Side-chain replacements in a minibinder against ClpS

A tryptophan projects from a loop of the ATP-dependent Clp protease adaptor ClpS from an Acidobacteriota bacterium, offering its broad indole ring to a 72-residue minibinder. All the structures and outcomes described here are computed, and none is measured.

The target sequence is: MSSAVVLPELGEEVFEGEEFRDEKEKLYYVILLNDEDHTYDYVIEMLVDLFGFDEGKAYDHTVEVDKKGHSRLVTLPLAQAERKRDQIHAYGADWRLERSQGAMAALVEPVE

The starting binder is: QLDDNLERLRRDPGAEAAKKNVTRLMREAARTGSPEVFRRLEQAIRRFEGTAMEEIMLRQLRRIRELVAARQ

Modelled complex:
């Protein structure tokens, strides 16, 4: 606990160090991993649906996953990052590819 | 990794089978454009009513309908 906490009323409440802002800044990457069982159209649609990206940004991430094996999609607090990972895992197989048997994989990793 | 896989296995196994059935129907709907297959697909999606999964599946359904309509 340390400490908490200040509810920022406040002046110098740096309370503690970490300070309220620092705790708010504990962030995690959501990282999409490549595989051969999903088309570009699938990845673009998924990124638009789950992250609200425009198609150009979704395409850029799709290219990055394809060429580099992974892409960092967003940076979020832990619970939100885990929710996005779970949404990716739940998005389902690519209906355009018969060999696709499930969703893509994603990881949640601390920024530091 | 292994812990993530174990958590997925702890989920409702009937839900995984139902998701695969939805995918199968999506493929058939995209291939055939059949109104009956779309009706079955809509019914299969209802198993997920009230969840975020349903919303995702309905967006996918809409995209399949648009694809089929564009071919006509």
């Amino acid at each position: 606990m340390s400490s908490a906490v200040v509810l920022p009323e406040l002046g110098e409440e740096v309370f503690e160090g970490e300070e309220f802002r620092d705790e708010k800044e504990k962030l995690y990457y959501v990282i999409l991993l490549n595989d051969e069982d999903h088309t570009y159209d699938y990845v673009i649609e998924m990124l638009v649906d789950l992250f609200g990206f425009d198609e150009g940004k979704a395409y850029d991430h799709t290219v990055e996953v394809d060429k580099k094996g992974h892409s960092r999609l967003v940076t979020l607090p832990l619970a939100q990052a885990e929710r996005k990972r779970d949404q990716i895992h739940a998005y389902g197989a690519d209906w355009r590819l018969e060999r696709s048997q499930g969703a893509m994989a994603a990881l949640v990793e601390p920024v530091e | 990794q292994l812990d993530d896989n174990l958590e997925r296995l702890r989920r409702d196994p009937g839900a995984e089978a139902a998701k695969k059935n939805v995918t199968r129907l999506m493929r058939e709907a995209a291939r055939t454009g059949s109104p009956e297959v779309f009706r079955r697909l809509e019914q299969a999606i209802r198993r997920f009513e009230g969840t975020a999964m349903e919303e995702i599946m309905l967006r996918q359904l809409r995209r399949i309908r648009e694809l089929v309509a564009a071919r006509q």

The tryptophan is target W95. Binder helix 1 meets it and the surrounding loop, while helix 3 reaches from W95 across the target's helical residues Y91, L50, D49 and E45. Each trial makes one or more replacements in the parent sequence, the best design so far, and is judged against it.

The first trial is M53->Y/R63->K, in helix 3. M53 rests on target A90, while R63 lies against target E45 and forms a salt bridge with D49. The variant is a poorer predicted binder, and no reliable binding arrangement emerges. Lysine keeps the charge but lacks arginine's broad hydrogen-bonding group, and tyrosine is stiffer than methionine, so either could be responsible.

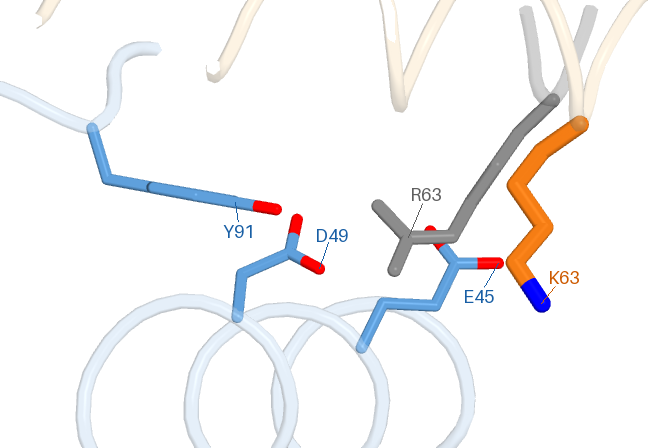
R63->K near target E45, D49 and Y91, with the old side chain in gray, the new one in orange and target residues in blue. Dashes in these pictures mark polar contacts in a single prediction; a bond that most other predictions lack is treated as absent in the text.

Trial 2 makes K19->Q in helix 1, where the lysine only grazes target H89 and A90. Predicted affinity is much higher. The binder repositions, and Q19 forms a hydrogen bond to the backbone of A90. A shorter, neutral amide apparently suits this backbone better than a long, charged side chain. Q19 enters the parent sequence.

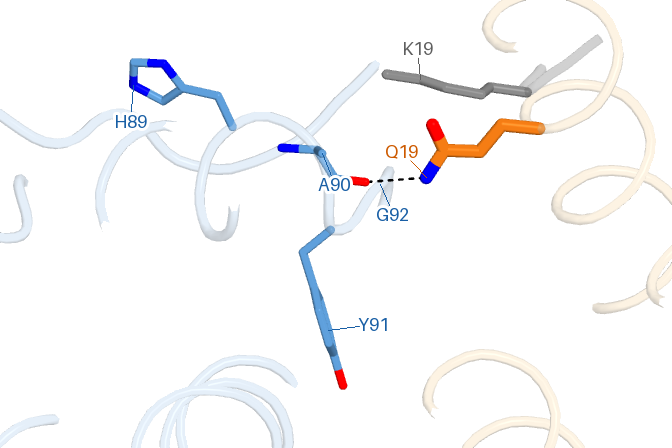
K19->Q near target H89, A90, Y91 and G92.

In trial 3, M26->Q alters a helix 1 residue that lies against target W95. The predicted effect is positive, and the replacement is kept. Q26 still rests on the indole, with the binder somewhat shifted. Glutamine offers similar reach with a polar tip, but no new interaction explains the gain.

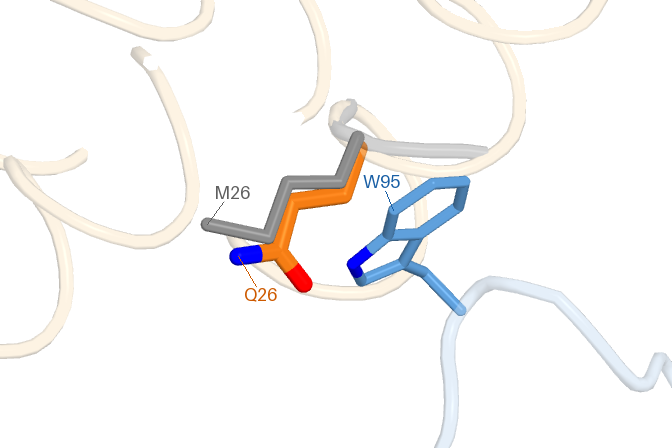
M26->Q beside target W95.

Trial 4 combines Q1->M/R27->Q. Q1, at the binder's N terminus, has no lasting contact. R27, in helix 1, hydrogen bonds to the backbone of target D94, L97 and S100 and lies against W95 and E98. The pair is predicted to destabilize the complex severely. M1 stays clear of the target, and Q27 retains only the W95 contact, making the lost hydrogen bonds the likelier cause.

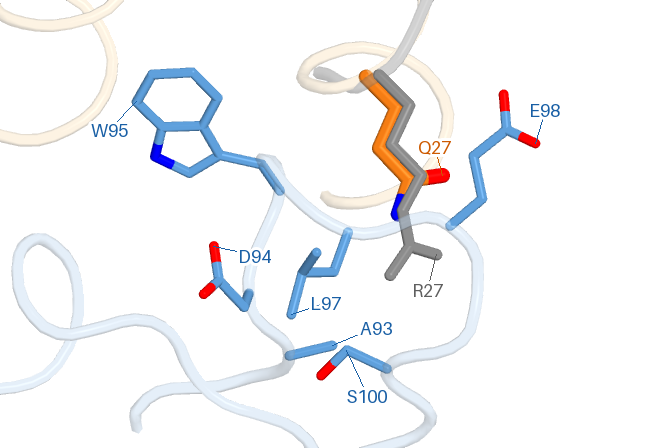
R27->Q at the target loop containing D94, W95, L97, E98 and S100.

Trial 5, L2->I/R10->E, concerns binder loop residues that make no persistent contact with ClpS. Predicted affinity is essentially unchanged, and the parent sequence stands. Neither new residue engages the target, which probably explains why even a charge reversal is tolerated.

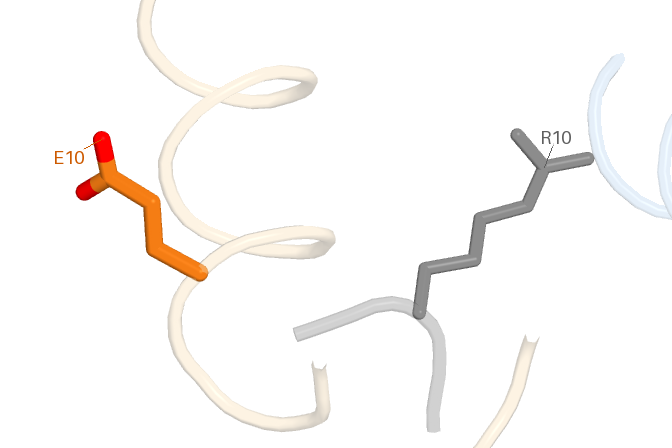
R10->E, with the old binder overlaid on the new pose and no target residue near enough to draw.

Trial 6 makes R27->Q alone, replacing the arginine that bonds to the backbone of the target's W95 loop. The result is a far poorer predicted binder. Q27 touches W95 and hydrogen bonds to the L97 backbone, but the bonds to D94 and S100 are gone. This replacement is thus sufficient for a loss like that in trial 4. Arginine's guanidinium group can donate hydrogen bonds in several directions, which a shorter amide seemingly cannot match.

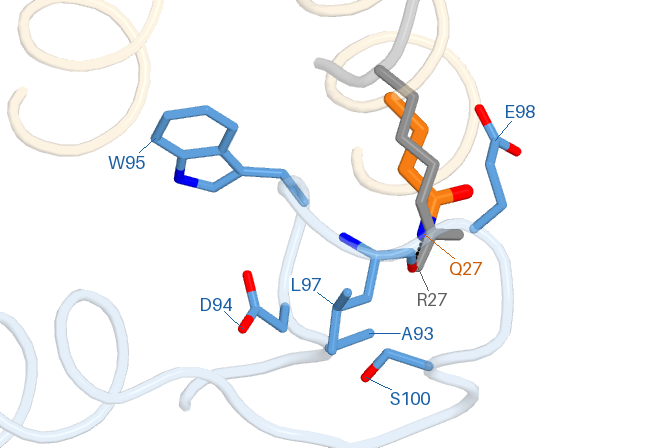
R27->Q among target D94, W95, L97, E98 and S100.

In trial 7, A30->Y enlarges a helix 1 residue that touches target W95. The predicted effect is strongly negative. Y30 still contacts W95, but the binder moves, and a new salt bridge between binder R63 and target E45 does not compensate. The rigid phenol ring may be too bulky for the space beside the indole.

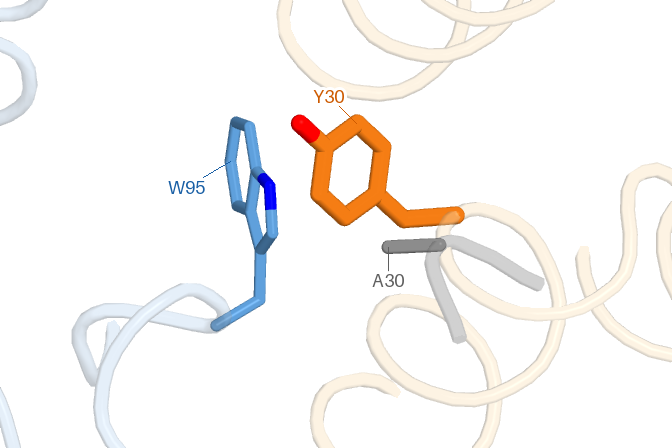
A30->Y beside target W95.

Trial 8 pairs D3->Y/R63->N. D3, in the binder's N-terminal loop, has no regular partner, whereas R63 meets target E45 and D49. Predicted affinity falls sharply. In the shifted complex Y3 reaches target D86, but N63 only brushes E45, and binder Q60 loses its hydrogen bond to the backbone of target Y91. Loss of the D49 salt bridge is a plausible cause, although the tyrosine may contribute.

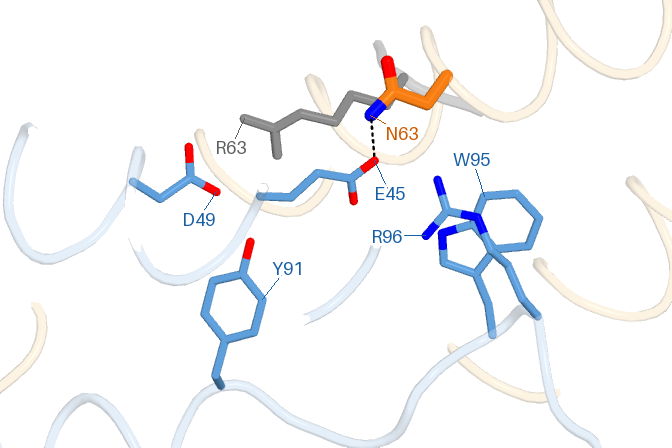
R63->N near target E45, D49, Y91, W95 and R96.

Trial 9 is R10->K/R27->D, changing one arginine that stays off the target and another that bonds to the backbone of D94, L97 and S100. The combination is predicted to be highly damaging, and the model cannot place the binder with confidence. D27 is the likelier culprit, since position 10 accepted a harsher change in trial 5 and a carboxylate would be repelled by backbone carbonyl oxygens.

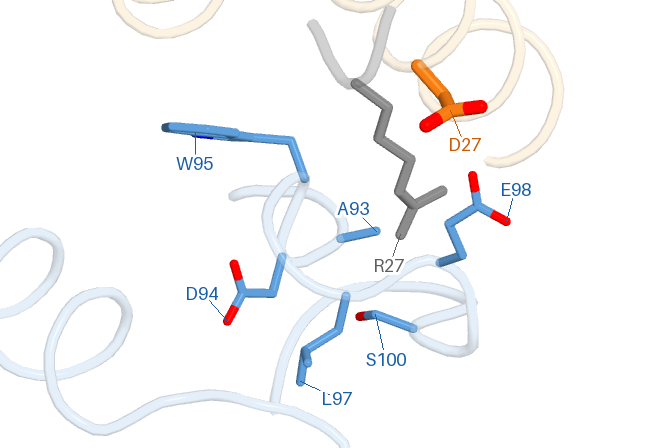
R27->D near target D94, W95, L97, E98 and S100.

Trial 10, R27->A/R63->M, replaces both the arginine at the target's W95 loop and the one facing E45 and D49. This is a much poorer predicted binder, again without a dependable docked structure. Neither new side chain can form hydrogen bonds or salt bridges as arginine does, but their shares of the loss cannot be separated.

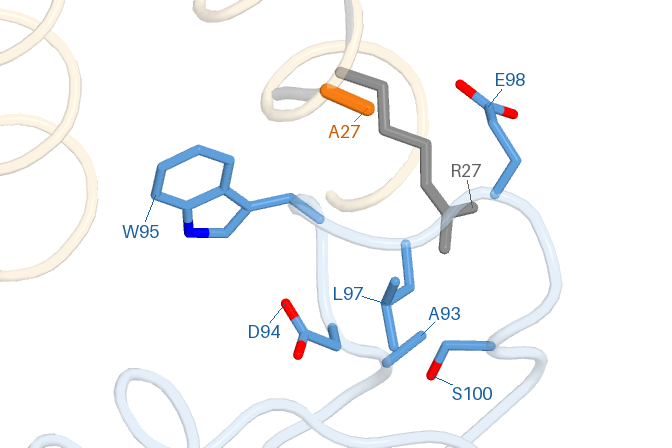
R27->A near target D94, W95, L97, E98 and S100, with the variant overlaid on the earlier design's pose.

Trial 11 isolates R27->A, removing most of the side chain that spans target D94 to S100. Predicted affinity is far lower. A27 still touches W95, and binder T23 now does too, but the backbone hydrogen bonds vanish. Contact with the indole evidently cannot substitute for the arginine's polar interactions.

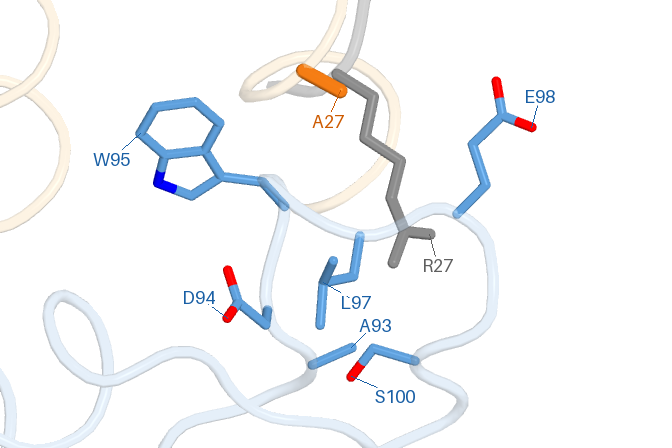
R27->A among target D94, W95, L97, E98 and S100.

In trial 12, E7->H/R63->Y changes a binder loop residue with no stable contact, together with the arginine paired with target D49. The predicted effect is large and negative, and the binder's placement is uncertain. An uncharged ring probably suits the acidic patch poorly. Every variant lacking R63 has a lower predicted affinity, although each also carries another replacement.

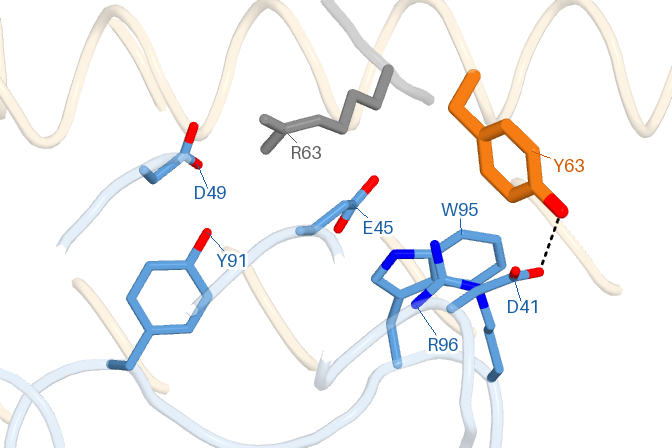
R63->Y near target D41, E45, D49, Y91, W95 and R96.

Trial 13 makes R8->L/A30->L. R8, in the binder's N-terminal loop, has no sustained contact, and A30 touches target W95. The pair is predicted to be advantageous and joins the parent sequence. L8 settles against target L50 and Q87, while L30 rests on W95. As the binder shifts, its I56 gains contact with D49, Q60 with W95, and R63 forms a salt bridge with E45. Binder M53 leaves A90, and Q60 gives up its hydrogen bond to Y91. Added nonpolar contact is a reasonable explanation, and leucine may fit at position 30 where the larger tyrosine does not, but neither replacement can be credited alone.

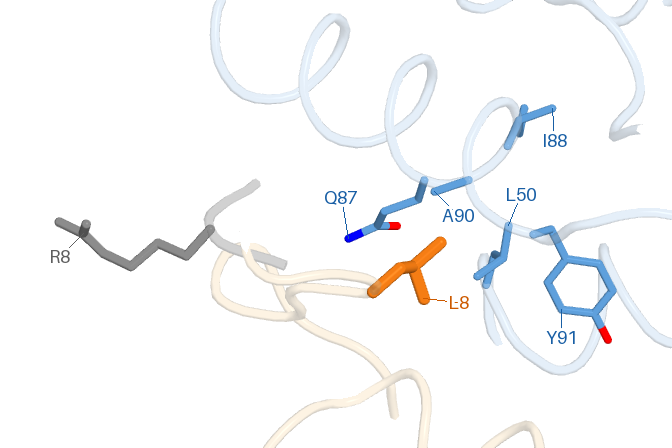
R8->L near target L50, Q87, I88, A90 and Y91, with the old binder overlaid on the new pose.

Trial 14, D3->E, lengthens a binder loop residue that now lightly touches target Q87. The replacement is predicted to destabilize the complex. E3 has no consistent contact, though losing so faint an interaction hardly explains the result.

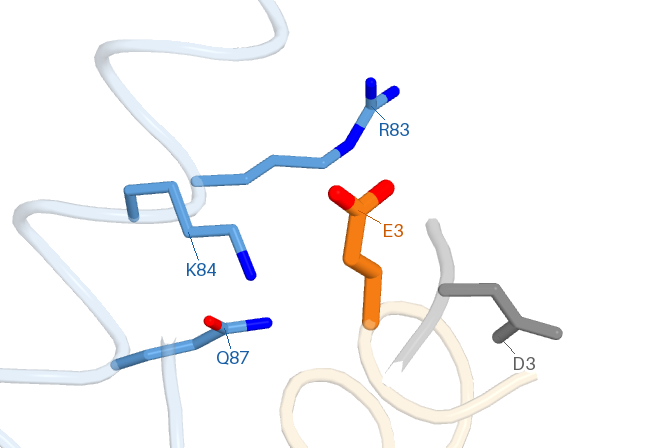
D3->E near target R83, K84 and Q87, with the old binder overlaid on the new pose.

In trial 15, L9->I moves the branch point of a binder loop side chain that rests on target A90. The change is predicted to be tolerated, with no clear gain, so the parent sequence keeps L9. I9 loses the A90 contact, and binder R63 approaches the similarly charged target R96. The contact made by L9 therefore appears dispensable.

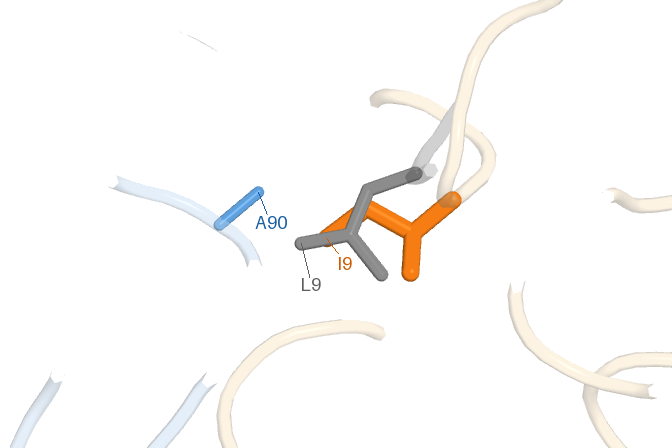
L9->I beside target A90.

Trial 16 makes L67->R in helix 3, where the leucine lies against target W95. Predicted affinity is lower. R67 keeps that contact but places its positive charge near target R96. The binder shifts, separating its Q60 from W95 and breaking the salt bridge between its R63 and E45. Charge repulsion is the likely origin of these losses.

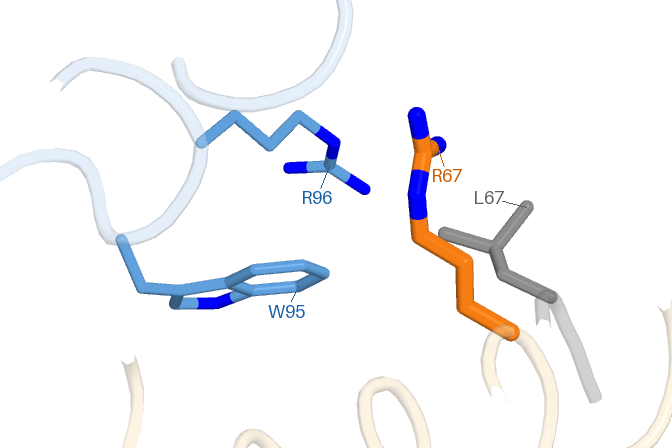
L67->R beside target W95 and R96.

The best design overall comes from trial 13 and carries R8->L/K19->Q/M26->Q/A30->L. It is a far better predicted binder than the starting design, with a confidently modelled interface.

Its sequence is: QLDDNLELLRRDPGAEAAQKNVTRLQREALRTGSPEVFRRLEQAIRRFEGTAMEEIMLRQLRRIRELVAARQ

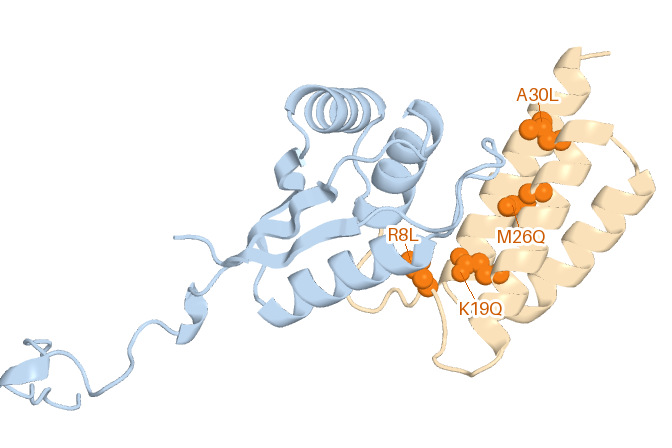
The final complex, with the target in pale blue, the binder in pale orange and side chains that differ from the start as orange spheres.

The predictions favor a binder that surrounds target W95 with aliphatic and neutral polar side chains, here Q26, L30, Q60, I64 and L67. Their clearest preferences are arginine at position 27, bonded to the backbone of target D94, L97 and S100, and glutamine at position 19, bonded to the backbone of A90. Binder R59 and R63 complement the acidic D49 and E45, although the evidence for R63 comes only from paired replacements and R59 is untested. Leucines in the N-terminal loop cover target L50 and Q87, while positions 9 and 10 appear more permissive. The same predictions disfavor shorter or acidic residues at position 27, tyrosine at position 30, glutamate at position 3, and a positive charge at position 67 beside target R96.